A tyrosine sits on a helix of this target, a cyanobacterial Dabb family protein, in a site it shares with a valine and several acidic side chains. The binder facing it is a 115-residue nanobody.

Target: MNVYSILLTGLTLGSFSVSLPVSREVQRRHANSSIVRHIVLVDLKPEVSQAEIDELVEVGLYQLQKIPGVLTLEFGETARDDRPVHIGDYDLAIYMEFENLADLDRYRSHPVHEDFVADYQHLWDGIRVLDFYGQSLDR

Starting nanobody: QVQLQESGGGLVQAGGSLRLSCAASGSISSKRIWTWYRQAPGKQREWVATMLSDGHKLYASSVEGRFTLSRDNAKNTVYLQMNSLKPEDTAVYYCNLRQPGKEYWGQGTQVTVSS

Predicted starting complex, target first:
Amino acid sequence: MNVYSILLTGLTLGSFSVSLPVSREVQRRHANSSIVRHIVLVDLKPEVSQAEIDELVEVGLYQLQKIPGVLTLEFGETARDDRPVHIGDYDLAIYMEFENLADLDRYRSHPVHEDFVADYQHLWDGIRVLDFYGQSLDR
Amino acid sequence: QVQLQESGGGLVQAGGSLRLSCAASGSISSKRIWTWYRQAPGKQREWVATMLSDGHKLYASSVEGRFTLSRDNAKNTVYLQMNSLKPEDTAVYYCNLRQPGKEYWGQGTQVTVSS
């Protein structure tokens, strides 16, 4: 029996696993069973025209859906704001889904995403972001 | 510094064709995006078409199937081939070049489609 066999059979001290591999893996991937939903609410500058919005949406749909890990991509506008609890002070919403947070992080740092932001960020005054895990009734 | 020059506008009968050109002078990025807009008198500016840096082409629904983008990278020029022109295509057509952190506009070229 060589030294490798002892390490492989008795220890979970690998560089990627803490002493309790299950607990560390669960912490890092708390929502591995859940798709990550990413919502961006975009506040456009008042002078932004419908032409610029149409371009932004069409280019965004085409470019961003190609980034690895993007499962769903939708652009939309405010559907209603007639209740006090509604957030209605945004012009566009971007909805996305990712398998996990690591895919979302790779999306945010992807060169295609950075180029899209650099090309269009002059159109908005700000953004607000929600990231959350989903849970369905049948699971 | 980049300057844009549009050309190819004019008067044409409905059903006819025109080819617009937009030539950039100066140094442009490989990440540039070319866009055509148009504006008719008394109307809001409209998005017409966009050529992405990878050569992919996107069109407004009102022109898709009738208008075609192309480019000549050696000449820093984008073209808009406009076929089956309609009176509602009458407008000043503006070329736009966008690259990281910079945006340039042409002076516009008039397109008039008579019925």

Every structure here is modelled, and every effect on binding comes from a calculation rather than an experiment. Residues are numbered sequentially along each chain, not by an antibody scheme. Each candidate is built on and compared with the best design so far, the baseline.

Is L58R with R98Y an upgrade? In the binder's CDR2, Leu58 rests against target Val59 and Tyr62. In CDR3, Arg98 forms a salt bridge with target Glu55 and touches Asp119.

Result: No, a large predicted downgrade, with no reliable pose. The pair puts a charge on a hydrophobic patch and removes one from beside an acid, and either could be responsible.

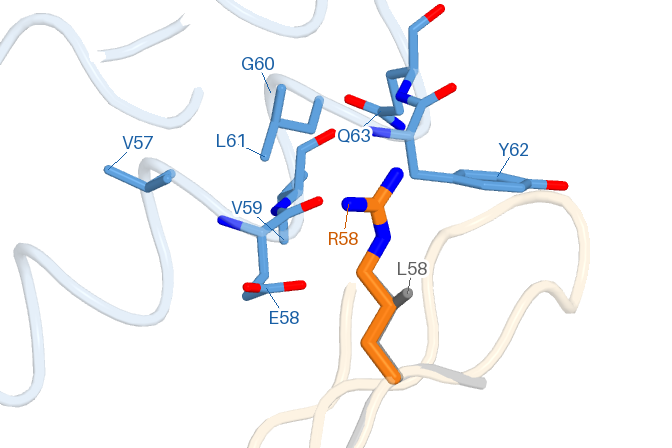
L58R overlaid on the baseline pose near target Val59 and Tyr62, with the old side chain gray, the new one orange and the target's residues blue. Each close-up shows one of several predicted models, with close polar atoms joined by dashes; a bond that most other predictions lack is treated as absent in the text.

Suppose I33V and L52F were present. Ile33 in CDR1 touches target Asp119, while Leu52 in CDR2 lies against Val59, Tyr62 and Gln63. Would the nanobody become a poorer binder?

Result: Yes, a poorer one, by prediction. Phe52 keeps the same partners, but Val33 only grazes Gln63. Elsewhere, binder Lys31 loses its salt bridge to Asp115 and Thr35 its hydrogen bond to Glu55. The changed side-chain sizes may shift how the binder sits.

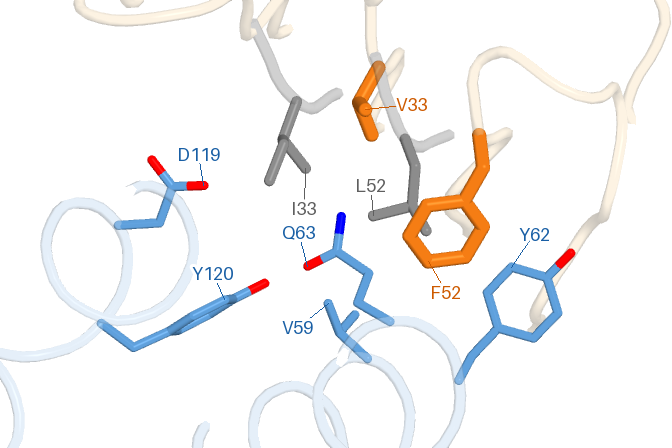
L52F and I33V with target Val59, Tyr62, Gln63, Asp119 and Tyr120.

His56, in CDR2, both leans on target Tyr62 and hydrogen-bonds to it. Does H56Y do anything to binding at all?

Result: Yes, it is predicted to weaken it. Tyr56 still touches Tyr62, but the hydrogen bond is gone. Its hydroxyl lies farther out than histidine's ring nitrogens, probably too far to substitute.

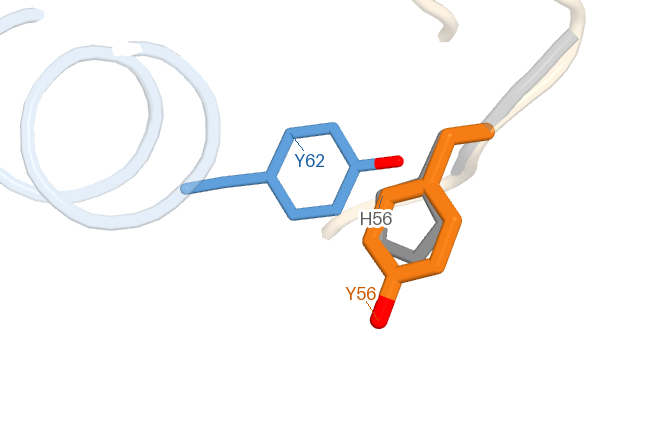
H56Y beside target Tyr62.

Would you expect L52I with H56L to destabilise the complex? Both binder positions contact target Tyr62, and Leu52 also reaches Val59 and Gln63.

Result: Yes, the modelled complex is greatly destabilised. Ile52 retains Val59 and Gln63 but lets go of Tyr62, and Leu56 merely brushes Tyr62, Gln63 and Lys66. Loosening the hold on the tyrosine from two sides is a plausible cause.

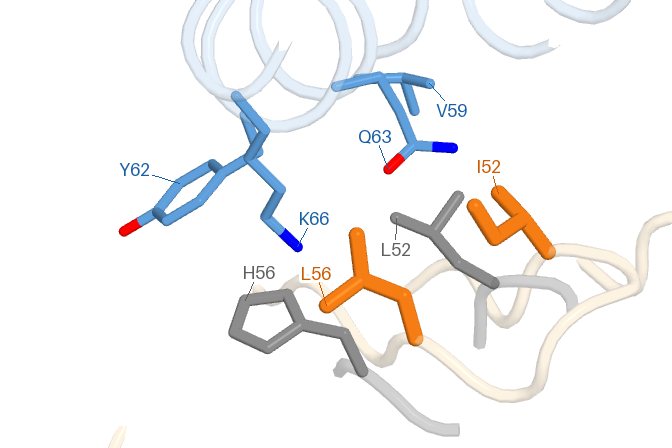
L52I and H56L with target Val59, Tyr62, Gln63 and Lys66.

Is H56F an upgrade? It replaces the histidine that hydrogen-bonds to target Tyr62 with a nonpolar ring.

Result: No, a steep downgrade in the prediction. Phe56 lies against Tyr62 but cannot hydrogen-bond to it. Together with the tyrosine edit, this suggests that an aromatic ring alone is not enough, and that histidine's compact, polar ring suits the spot.

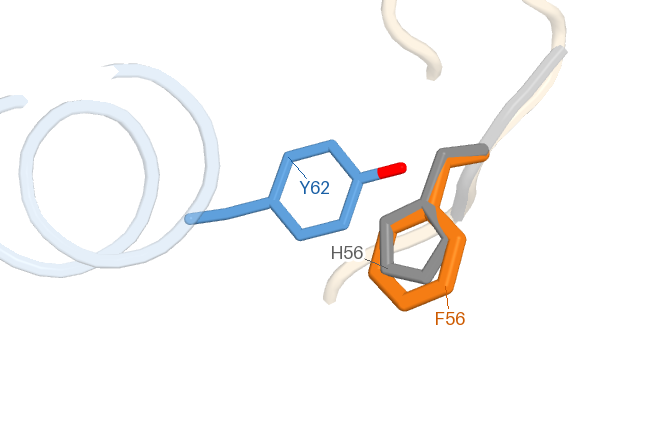
H56F beside target Tyr62.

Suppose L58F were present, putting a ring where the binder's leucine meets target Val59 and Tyr62. Would this make a poorer binder?

Result: Yes, a far poorer one is predicted, and no dependable pose emerges. Phenylalanine is hydrophobic too, so the trouble is probably its size or flat shape.

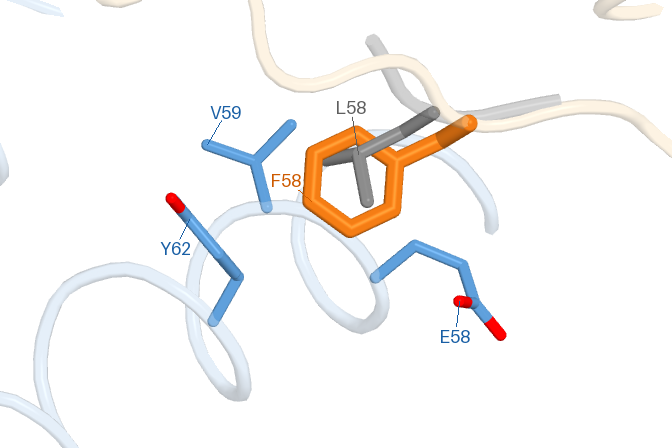
L58F with target Glu58, Val59 and Tyr62.

Thr35, in CDR1, sits against target Glu55 and hydrogen-bonds to it. Does T35Q do anything to binding?

Result: Yes, it sharply weakens predicted binding. Gln35 still touches Glu55 but makes no hydrogen bond. Glutamine can donate one, yet its longer side chain likely overshoots the place where threonine's hydroxyl fits.

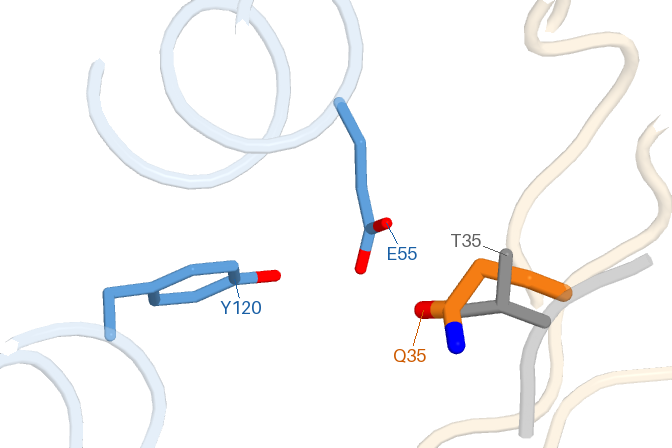
T35Q with target Glu55 and Tyr120.

Would you expect H56S with L58W to destabilise the complex? These edits shrink the binder's hydrogen-bond partner for target Tyr62 and enlarge the residue covering Val59 and Tyr62.

Result: Yes, the complex is likely much less stable, and the model cannot place the binder with confidence. Tryptophan may crowd the helix as phenylalanine seemed to, and serine may be too short to reach Tyr62. Their effects cannot be separated.

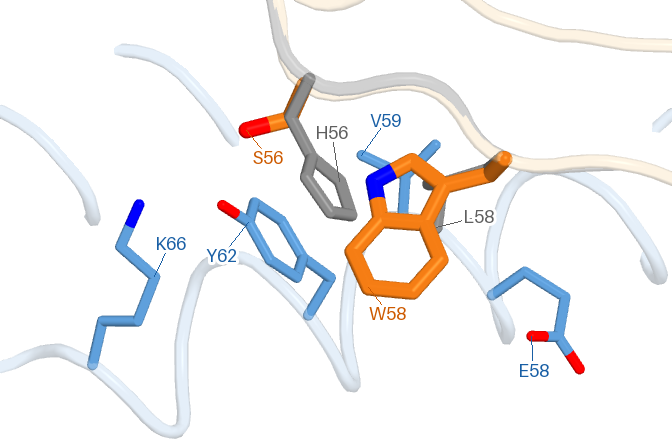
L58W and H56S overlaid on the baseline pose, with target Glu58, Val59, Tyr62 and Lys66.

Is K31I with D54T an upgrade? Both binder residues form salt bridges, Lys31 in CDR1 with target Asp115 and Asp54 in CDR2 with target Lys66.

Result: No, a major computed downgrade, without a trustworthy pose. Neither replacement is charged, so losing the ion pairs is the natural explanation, though it is unclear which matters more.

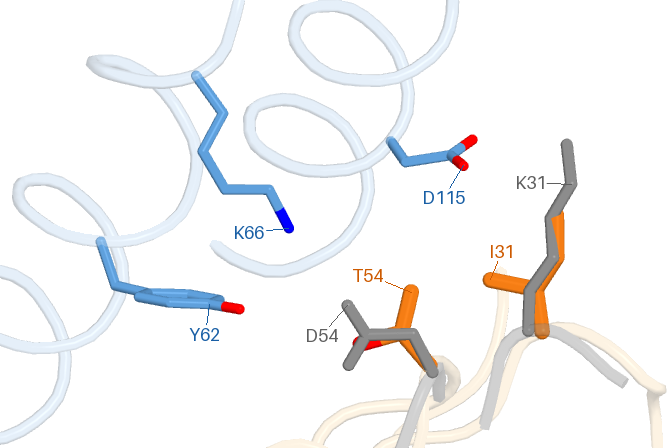
K31I and D54T overlaid on the baseline pose, with target Tyr62, Lys66 and Asp115.

Suppose R98Y were present on its own, replacing the arginine that pairs with target Glu55 and touches Asp119. Would the binder be poorer?

Result: Yes, much poorer by prediction, again with no settled pose. This edit therefore does severe damage even without L58R, probably because a neutral ring cannot balance the acids around it.

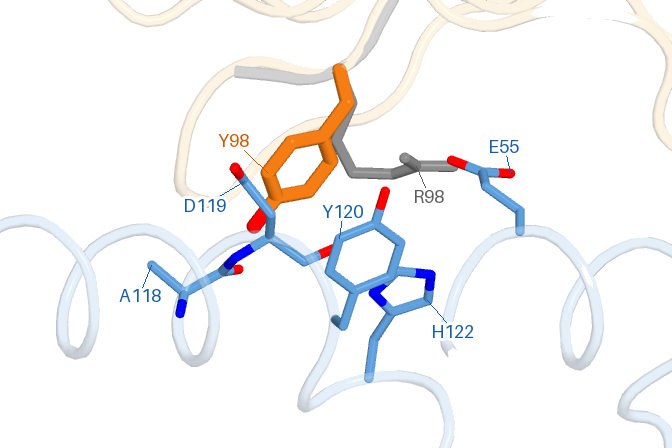
R98Y overlaid on the baseline pose, with target Glu55, Ala118, Asp119, Tyr120 and His122.

Does R98N do anything to binding? It offers a small polar amide in place of the arginine's salt bridge to target Glu55.

Result: Yes, predicted binding falls steeply, and the pose is uncertain. Asparagine has neither arginine's reach nor its charge, so polarity alone appears insufficient.

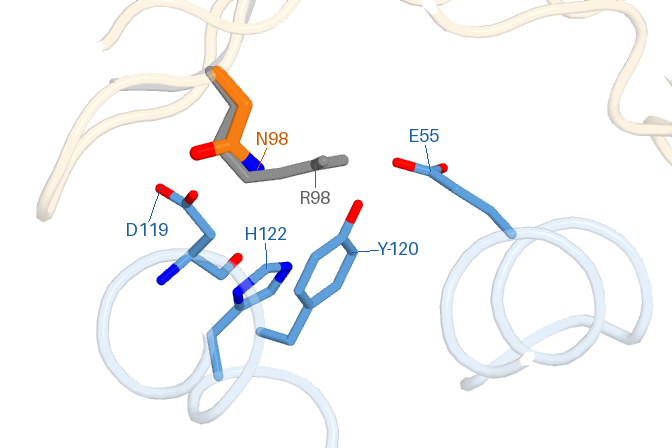
R98N overlaid on the baseline pose, with target Glu55, Asp119, Tyr120 and His122.

Would you expect R98K to destabilise the complex? Here the arginine contacting target Glu55 and Asp119 gives way to another long, positive side chain.

Result: No, the complex is likely stabilised, and this candidate becomes the baseline. Lys98 keeps the salt bridge and the Asp119 contact, and adds Tyr120. In the framework, Tyr37 gains contact with target Glu52 and Arg45 with Ala51, although binder Glu103 now lies near the like-charged Glu52. The slimmer lysine may let the surfaces settle together while preserving the charge.

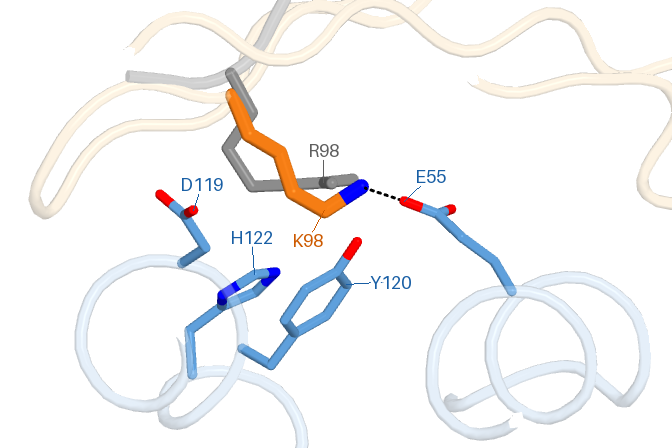
R98K with target Glu55, Asp119, Tyr120 and His122.

Is K98L an upgrade? The baseline's lysine pairs with target Glu55 and rests on Asp119 and Tyr120.

Result: No, a large predicted downgrade, with no convincing pose. Leucine offers hydrocarbon for Tyr120 but nothing for Glu55. All three neutral replacements at this position fare badly, which points to a need for positive charge.

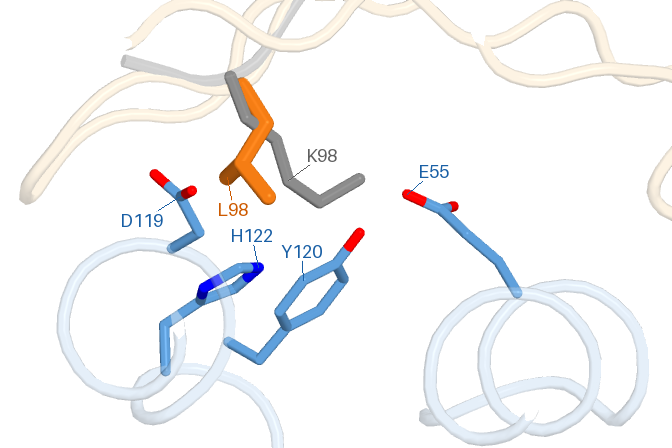
K98L overlaid on the baseline pose, with target Glu55, Asp119, Tyr120 and His122.

Suppose W34R and K102G were present. Neither Trp34 in CDR1 nor Lys102 in CDR3 has a consistent contact with the target. Would the binder become poorer?

Result: No, a better one is predicted, and both edits join the baseline. Arg34 makes no lasting contact, Gly102 just skims target His122, and Lys98 now lies against His122 as well. Glycine might help CDR3 bend toward the target, and arginine might complement the acidic site from a distance. The contacts explain little, and neither edit can claim the gain alone.

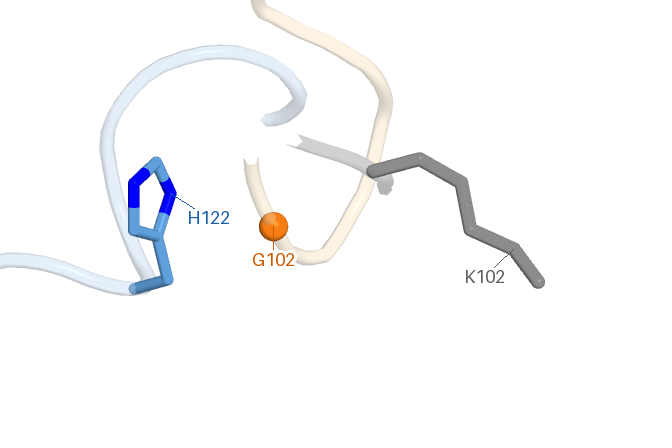
K102G near target His122.

Does D54P with G101D do anything to binding? Binder Asp54 pairs with target Lys66, and Gly101 in CDR3 makes a backbone-to-backbone hydrogen bond with target Ala118.

Result: Yes, it greatly weakens predicted binding. Neither new residue holds a steady contact. Proline cannot form the salt bridge, and aspartate may disturb a loop shape that glycine allows while bringing negative charge toward an acidic surface. Either edit could dominate.

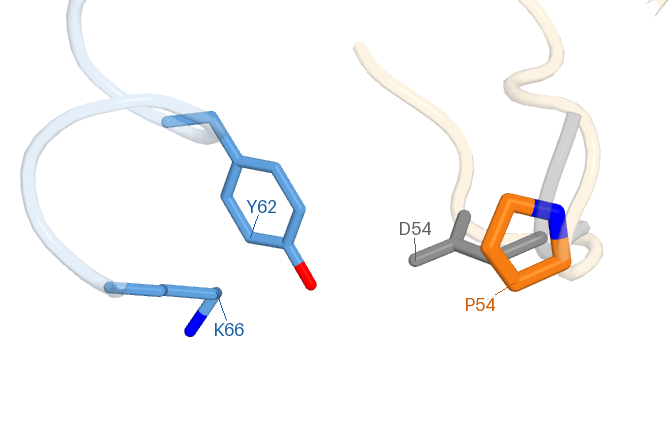
D54P with target Tyr62 and Lys66.

The best design overall carries W34R, R98K and K102G. It is predicted to bind far better than the starting nanobody, and its interface is modelled with confidence.

Final nanobody: QVQLQESGGGLVQAGGSLRLSCAASGSISSKRIRTWYRQAPGKQREWVATMLSDGHKLYASSVEGRFTLSRDNAKNTVYLQMNSLKPEDTAVYYCNLKQPGGEYWGQGTQVTVSS

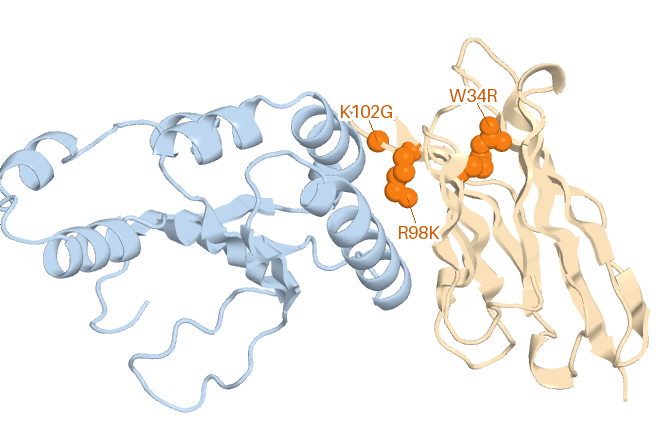
The whole final complex, with the target pale blue, the binder pale orange and the side chains that differ from the start as orange spheres.

So what does this target want? Above all, the predictions favor well-placed partners for its Glu55: a positive side chain at binder position 98, with lysine preferred to arginine, and a short hydrogen-bond donor such as threonine at 35. Framework Tyr37 adds another hydrogen bond to Glu55, and Trp47 covers the same helix, though neither was varied.

Around target Val59 and Tyr62, the predictions favor leucine at binder positions 52 and 58 and histidine at 56. That histidine only rests against Tyr62 in the final model, so its earlier hydrogen bond may not be the whole reason it is preferred. Binder Asp54 opposite Lys66 and Gly101 against the Ala118 backbone look worth keeping, though both were changed only alongside other edits. The pairing of Arg34 and Gly102 is also favored, with CDR3 lying along target Ala118, Tyr120 and His122.

The edits the predictions advise against are a neutral residue at 98, a longer side chain at 35, a bulky ring at 58, and tyrosine or phenylalanine at 56.